Researcher: The target is a DUF2538 family protein from Bacillaceae, possibly one domain of it, and its site is a surface of helices and loops. The starting design is a 91-residue minibinder.

Target: MKMKNKLYFVSEDHKNNYEKMVAKFPSALCDTEYQVACYVSAAPFLFYKFADKLYEFDTPLDWILNWQMKYEPQMEDESDEDYKNRKQEGEAFVNYDLTPSMQQMGEFALNLFNGYKYFNLMNCIGSLDEINYRMFKCALDVRLGYYRGQ

Starting binder: MPAEPVENASAKPRLERDEDGRLQLRIDRHILREDPIEPVVLYVPEEEIPRPGRTRTVTLRSPDGREGTVRLRRFPIDPLFVAARLLTLRR

This is the structural model for those sequences.
Amino acid sequence: MKMKNKLYFVSEDHKNNYEKMVAKFPSALCDTEYQVACYVSAAPFLFYKFADKLYEFDTPLDWILNWQMKYEPQMEDESDEDYKNRKQEGEAFVNYDLTPSMQQMGEFALNLFNGYKYFNLMNCIGSLDEINYRMFKCALDVRLGYYRGQ
Amino acid sequence: MPAEPVENASAKPRLERDEDGRLQLRIDRHILREDPIEPVVLYVPEEEIPRPGRTRTVTLRSPDGREGTVRLRRFPIDPLFVAARLLTLRR
Repeated sequence: MKMKNKLYFVSEDHKNNYEKMVAKFPSALCDTEYQVACYVSAAPFLFYKFADKLYEFDTPLDWILNWQMKYEPQMEDESDEDYKNRKQEGEAFVNYDLTPSMQQMGEFALNLFNGYKYFNLMNCIGSLDEINYRMFKCALDVRLGYYRGQ
Repeated sequence: MPAEPVENASAKPRLERDEDGRLQLRIDRHILREDPIEPVVLYVPEEEIPRPGRTRTVTLRSPDGREGTVRLRRFPIDPLFVAARLLTLRR
């Protein structure tokens, strides 16, 4: 008899948060892009930032996307009007702050979700402790479909 | 020969053009939430696509005559990324 490997969680809280994410985004049960977004976002050091806002989310990564709308500096190809408008949109959703390591984990999840091109691997893994580095590696396997349906 | 992971079927909303060049929003329904598993397709006028960093709620028409109300969000850092949530679908 072959047993399917169980998805690794850094703690019971990570597992409980993941179940909440999947309940909000049941696409995670059949789409590994959604699954990895839920898995990473459920990490306790991230999840507590946005847990009370989860009911408003359209994607599992709204916490980092809304943060970027509020805090990202004006881009070279962004008009003053567009910049002002997105900051106002972000202000409506974001009442938290993210450390650089939290931001890098958010960008990691964005890369796995939709190919976000501004993710820097070394900036991300250079600040992870051993427990969260194990989760980071597991997230790669989640995205590749090795834990589909969990 | 390298190991191949299971290929993923995307559940993300997609903007596509049909054979006539008309812009469509395709929203696949997941087997776990909707039965049957049929996509919802809505025509999207170009002017209804949000500017980067904006959210719009719009009523769009399907090729089969139904109307869908959709919340569209466009994110500024990756301007090709559009989140869509189908709010209602009528007749």

How do they meet?

Modeller: The structures and outcomes here are computed, not measured, so every effect on binding is a prediction. Binder Phe75 and Phe81 cover a hydrophobic patch formed by target Leu65, Met69 and Phe113. Binder arginines pair with target Asp58, Asp62, Asp82 and Glu89, while the binder's N-terminal loop lies against target Asp31, Glu33 and Tyr34.

Researcher: Each round mutates the incumbent, the best binder so far. What does Pro36Glu + Leu80Pro + Phe81Ile do?

Modeller: It is expected to help and becomes the incumbent. On strand 6, Ile81 keeps phenylalanine's contacts with target Leu65, Phe113 and Asn114, so a ring seems unnecessary there. Loop residue Pro80 now grazes target Asn114, while position 36 stays off the interface. The pose also shifts, and no single mutation can take the credit.

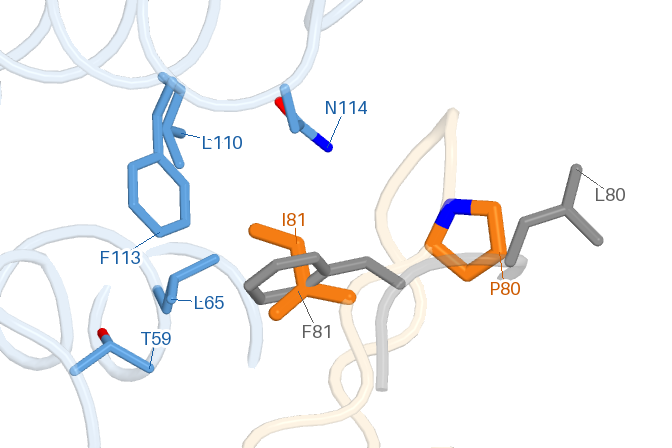
Phe81Ile and Leu80Pro near target Leu65, Phe113 and Asn114, with old side chains gray, new ones orange and target residues blue. Dashes in these pictures mark polar contacts in a single prediction; the text counts only contacts that most of the models share.

Researcher: What about Arg73Glu + Phe75Trp, on strand 5?

Modeller: That variant is far less likely to bind, by the model. Arg73 pairs with target Asp62 and Glu89, and Phe75 rests on target Leu65 and Met69. The variant has no reliable placement, so repulsion between Glu73 and those acids, or crowding by tryptophan, is only an inference.

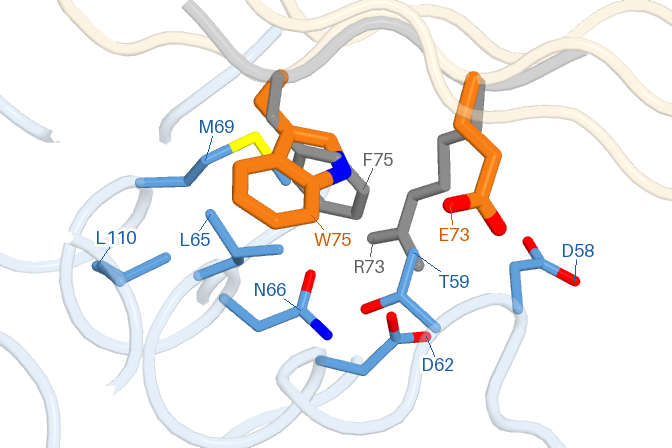
Arg73Glu and Phe75Trp laid onto the earlier pose, near target Asp62, Leu65 and Met69.

Researcher: And Arg73Trp + Pro80Ser?

Modeller: It is predicted to destabilize the complex greatly, again leaving the pose uncertain. Tryptophan cannot replace arginine's salt bridges, and serine may loosen the loop beside target Asn114.

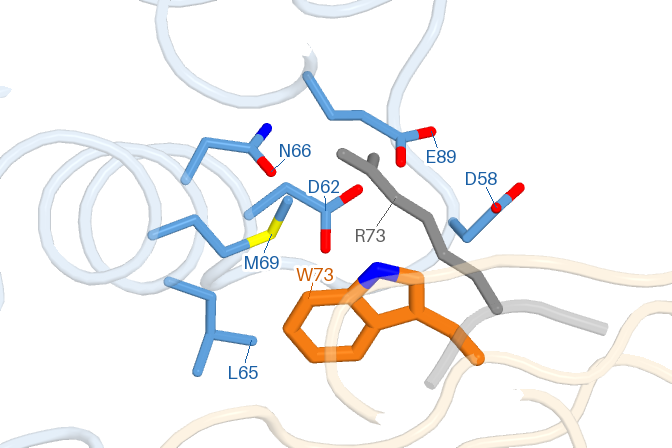
Arg73Trp near target Asp62, Asn66 and Glu89.

Researcher: How does Leu42Phe + Phe75Tyr fare?

Modeller: It is far superior by the score, and both mutations carry forward. Tyr75 still covers target Leu65 and Met69 and adds a hydrogen bond to target Asp62. A ring with a hydroxyl plausibly suits this border between hydrophobic and acidic surface. Position 42, on strand 3, makes no lasting contact either way, but its contribution cannot be separated.

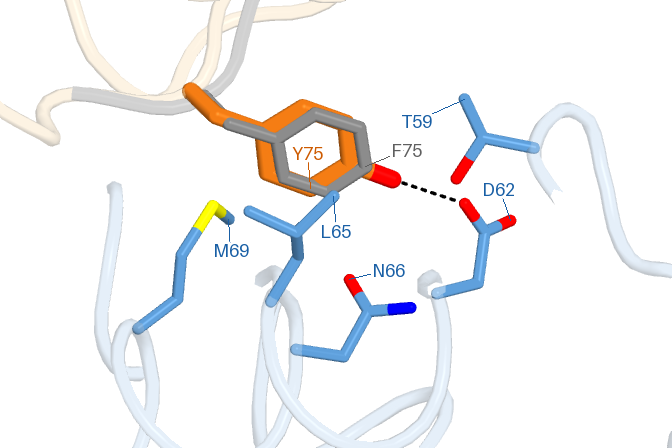
Phe75Tyr beside target Asp62, Leu65 and Met69.

Researcher: What of Gln24Tyr + Arg26His + Val40Ile, on strands 2 and 3?

Modeller: They are expected to hurt, so the incumbent stays. None of these positions holds the target before or after. Binder Lys12 and Pro13 lose some packing, but the contacts do not show why.

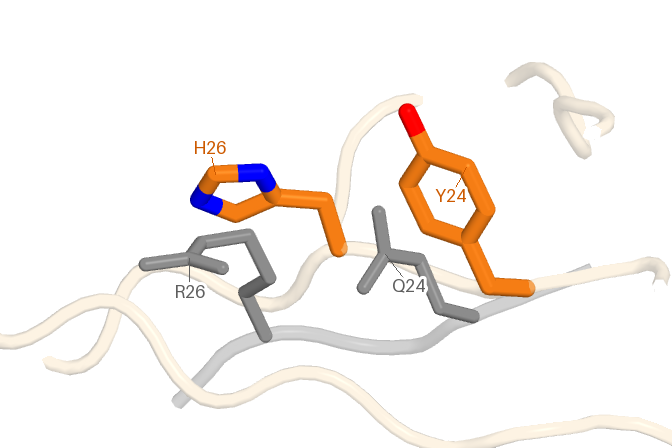
Gln24Tyr and Arg26His, with no target residue close enough to draw.

Researcher: And Val41Ile + Glu48Asp?

Modeller: The pair is inferior by the score. Both are conservative changes without steady target contacts, on strand 3 and in a loop. Contacts elsewhere come and go, leaving no clear explanation.

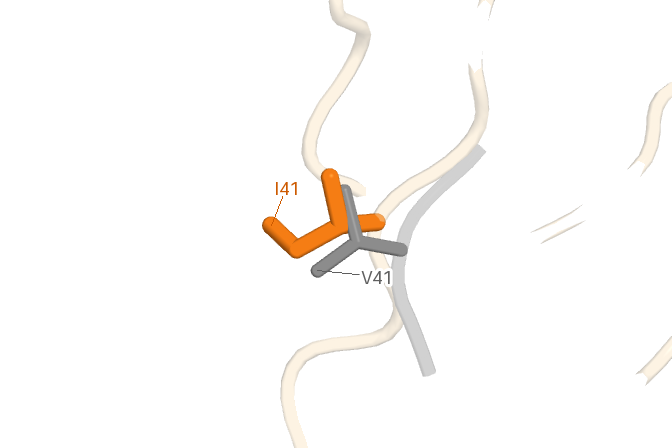
Val41Ile, with no target residue within drawing range.

Researcher: What happens with Arg54Leu + Thr55Ile, on strand 4?

Modeller: Binding becomes less likely, by the model. Arg54 forms a salt bridge with target Glu81 and leans on target Asn85, whereas leucine only brushes target Glu89. Ile55 loses threonine's faint touch on that same glutamate. This acidic stretch probably prefers a positive partner.

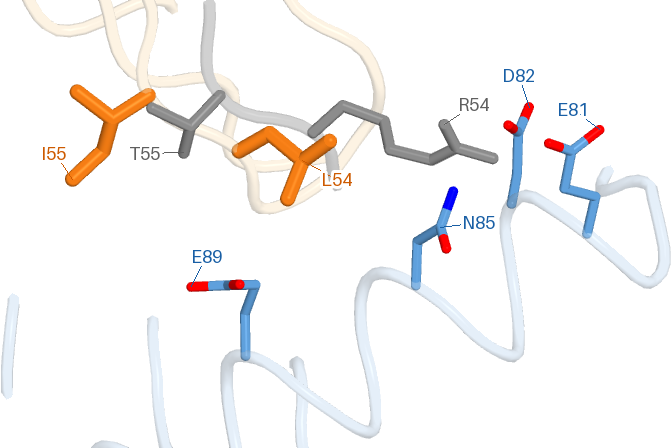
Arg54Leu and Thr55Ile near target Glu81, Asn85 and Glu89.

Researcher: How about the loop mutations Pro13Ala + Asp78Glu?

Modeller: They are expected to hurt badly. Pro13 nestles against target Tyr34, Asp58 and Thr59, and alanine gives all that up. Glu78 keeps the backbone hydrogen bond to target Lys117 but loses the salt bridge to it. Either loss could matter, as could a floppier loop without proline.

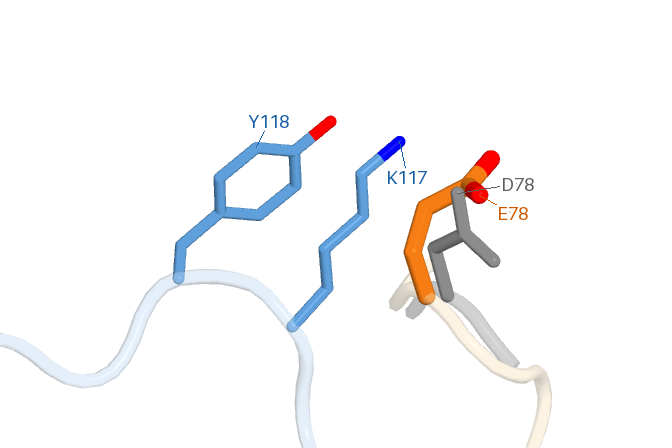
Asp78Glu beside target Lys117 and Tyr118.

Researcher: What does Arg14Tyr + Asp28His do?

Modeller: It is predicted to destabilize the complex substantially. Arg14, on strand 1, pairs with target Glu33 and also holds target Tyr34 and Phe113. Tyrosine manages only a hydrogen bond to that glutamate, suggesting that arginine's charge and reach matter. Position 28 has no steady contact in either form.

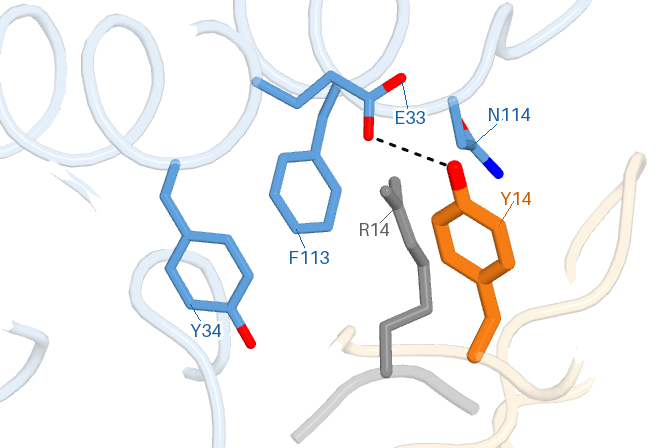
Arg14Tyr near target Glu33, Tyr34 and Phe113.

Researcher: And Glu48Asp + Asp78Glu together?

Modeller: By the score, that combination is inferior. Position 48 remains off the interface, and this time Glu78 keeps all of aspartate's contacts. Binder Lys12 and Pro13 lose some packing, but nothing at the mutated sites explains the result.

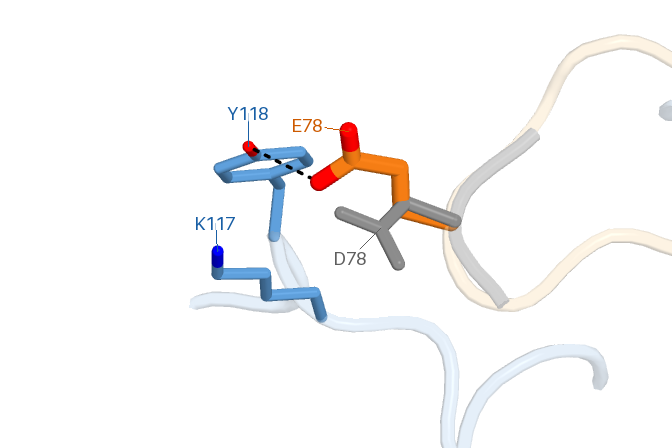
Asp78Glu with target Lys117 and Tyr118.

Researcher: What about Ala9Phe + Arg85Gln?

Modeller: This variant is less likely to bind, by the model. Arg85, on strand 6, forms a salt bridge with target Asp58 and a hydrogen bond to the backbone of target Phe57. Glutamine hardly reaches either, which seems to outweigh removing a positive charge near target Lys24. Loop position 9 gains no contact.

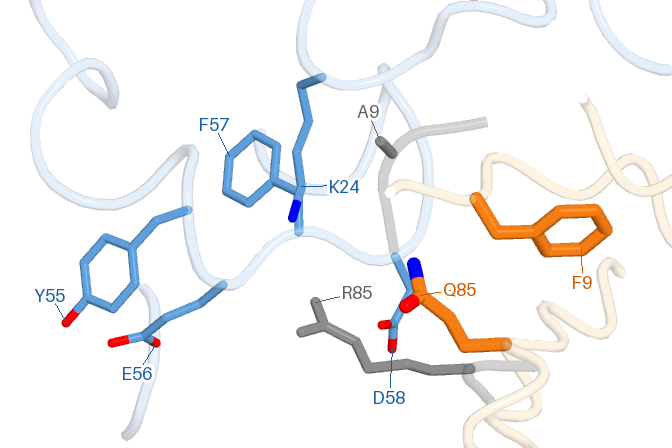
Arg85Gln and Ala9Phe, with target Lys24, Phe57 and Asp58.

Researcher: What of Gln24Tyr + Arg29Phe, on strand 2?

Modeller: The pair is predicted to stabilize the complex and gives the new incumbent. Neither position holds the target before or after, so the effect may be indirect. Binder Ser10 gains packing on target Phe25 and hydrogen bonds to target Ser27, while binder Lys12 lets go of target Ser27 and Asp31. Gln24Tyr also appears in an earlier losing set, and neither mutation is isolated.

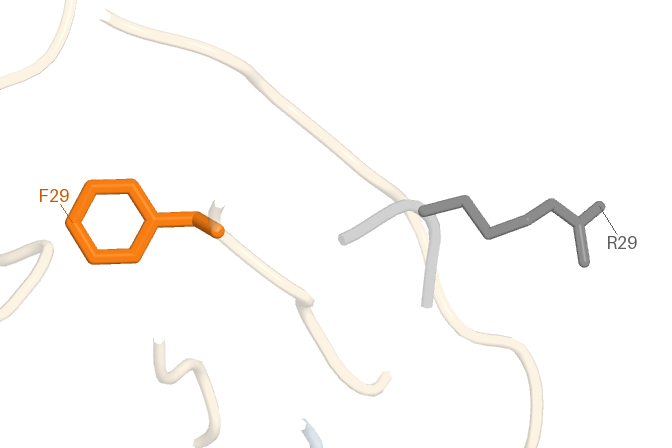
Arg29Phe, with the old binder laid onto the new pose and no target residue close enough to draw.

Researcher: How does Arg74Phe + Asp78Glu compare?

Modeller: It is about level by the score, so the incumbent stays. Position 74, on strand 5, has no steady contact with either side chain, and Glu78 preserves the bonds to target Lys117 and Tyr118.

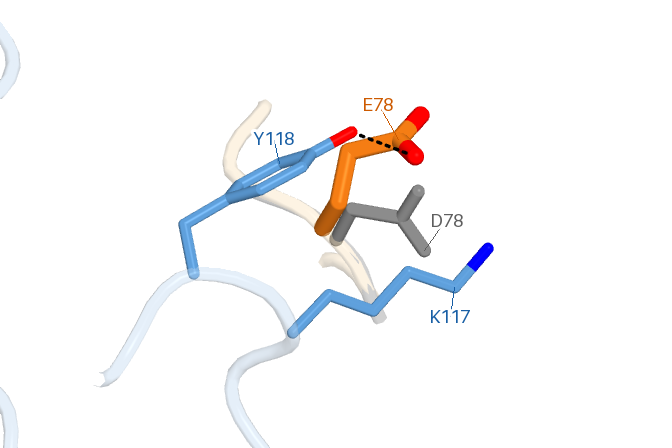
Asp78Glu next to target Lys117 and Tyr118.

Researcher: And Arg73Ala + Ile81Tyr?

Modeller: That is expected to hurt. Ala73 loses the hydrogen bond to target Asn66 and the salt bridge to target Glu89. Tyr81 trades target Leu65 for target Thr59, perhaps fitting the hydrophobic patch less well than isoleucine.

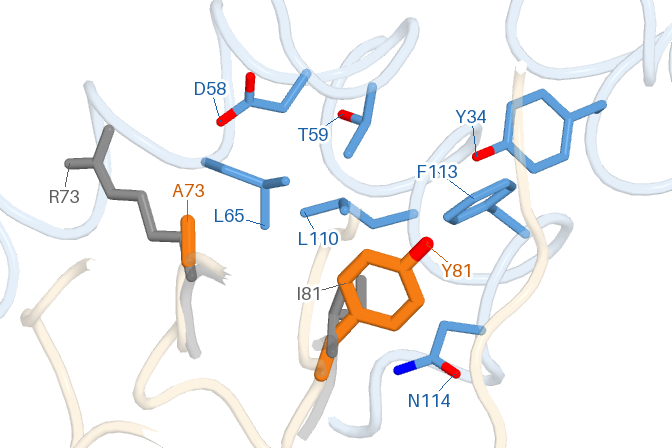
Ile81Tyr and Arg73Ala near target Asp58, Thr59, Leu65 and Phe113.

Researcher: What comes of Lys12Arg + His30Arg?

Modeller: The model makes it less likely to bind. Arg12 adds a salt bridge to target Asp31 but loses lysine's hold on target Phe113. On strand 2, Arg30 still lies against target Ser27 and Cys30, without histidine's hydrogen bond to the serine. Extra charge pairing apparently does not compensate.

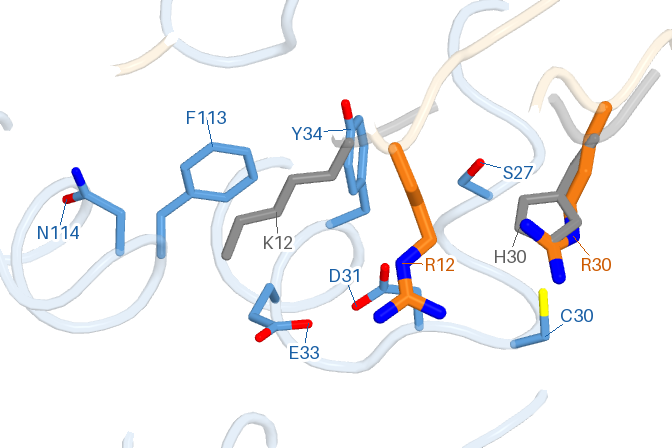
Lys12Arg and His30Arg near target Ser27, Asp31, Glu33 and Phe113.

Researcher: How about Arg26His + Val40Ile + Asp78Glu?

Modeller: It comes out inferior by the score. Positions 26 and 40 stay off the interface and Glu78 matches aspartate's contacts, so the cause is unclear.

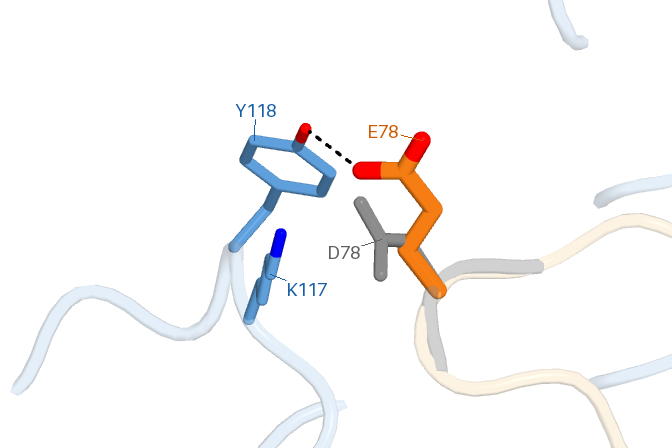
Asp78Glu alongside target Lys117 and Tyr118.

Researcher: What does Ala11Val + Arg85Phe do?

Modeller: It is predicted to destabilize the complex. Val11 keeps the loop's backbone hydrogen bond to target Tyr34. Phe85 rests against target Lys24 and Asp58, but loses the salt bridge and the hydrogen bonds to the backbone of target Tyr55 and Glu56. As with glutamine, losing arginine's polar grip is a plausible cause.

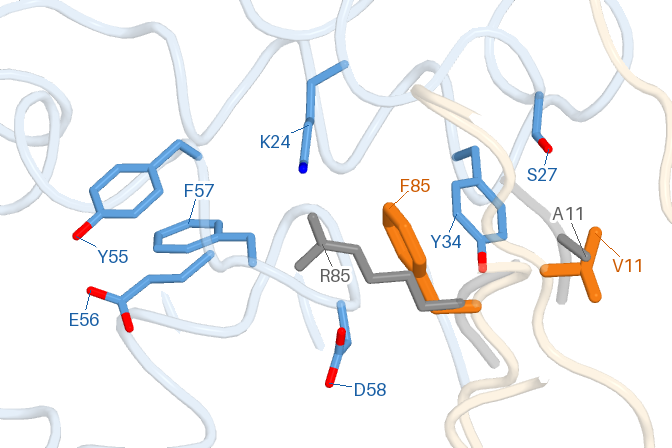
Arg85Phe and Ala11Val with target Lys24, Tyr34, Tyr55, Glu56 and Asp58.

Researcher: And Val40Ile + Glu48Asp + Asp78Glu?

Modeller: These are expected to hurt. Positions 40 and 48 make no lasting contact, Glu78 keeps its partners, and binder Tyr75 even regains a hydrogen bond to target Asp62 that the incumbent lacks. The contacts do not account for this result.

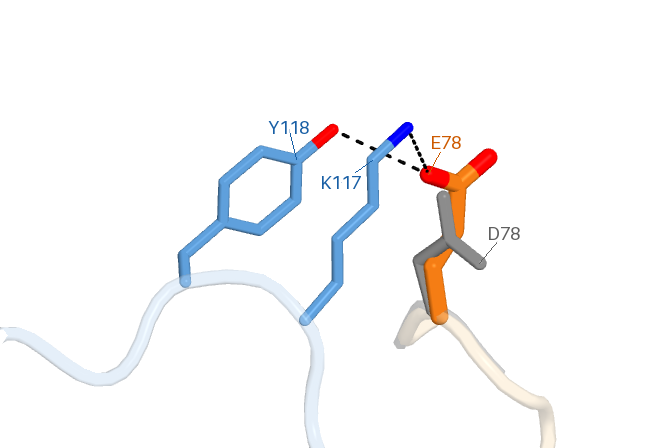
Asp78Glu near target Lys117 and Tyr118.

Researcher: Which design is best overall?

Modeller: The one carrying Gln24Tyr + Arg29Phe + Pro36Glu + Leu42Phe + Phe75Tyr + Leu80Pro + Phe81Ile. It is far superior to the start by the score, and its interface is confidently predicted.

Final binder: MPAEPVENASAKPRLERDEDGRLYLRIDFHILREDEIEPVVFYVPEEEIPRPGRTRTVTLRSPDGREGTVRLRRYPIDPPIVAARLLTLRR

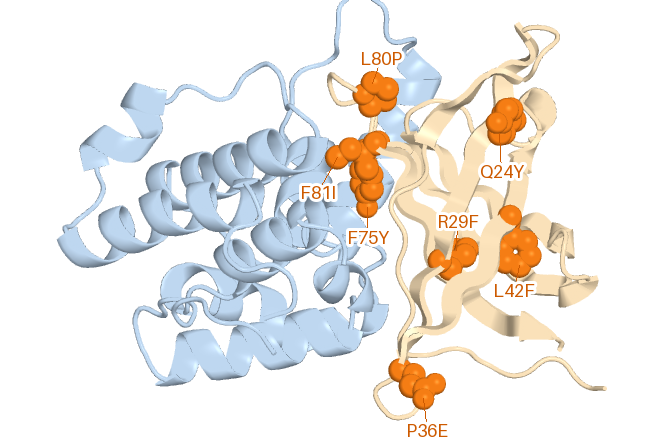
The final complex, with the target pale blue, the binder pale orange and side chains that differ from the start as orange spheres.

Researcher: So what does this target want from a binder?

Modeller: The predictions favor a hydrophobic center ringed by positive charge, though grouped mutations make each preference an inference. Binder Tyr75 and Ile81 supply an aromatic ring and a compact aliphatic group over target Leu65, Met69 and Phe113. Around them, arginine is favored at binder positions 14, 54, 73 and 85, where it can pair with target acids. Every variant replacing one of these with a neutral or acidic residue is predicted to fare worse.

Along the edges, the predictions favor keeping binder Lys12, Pro13 and His30, with Asp78 against target Lys117 and Tyr118. No variant with glutamate at 78 comes out ahead. Even conservative mutations off the interface cannot be assumed harmless. Above all, the predictions argue against trading the binder's salt bridges for hydrophobic bulk.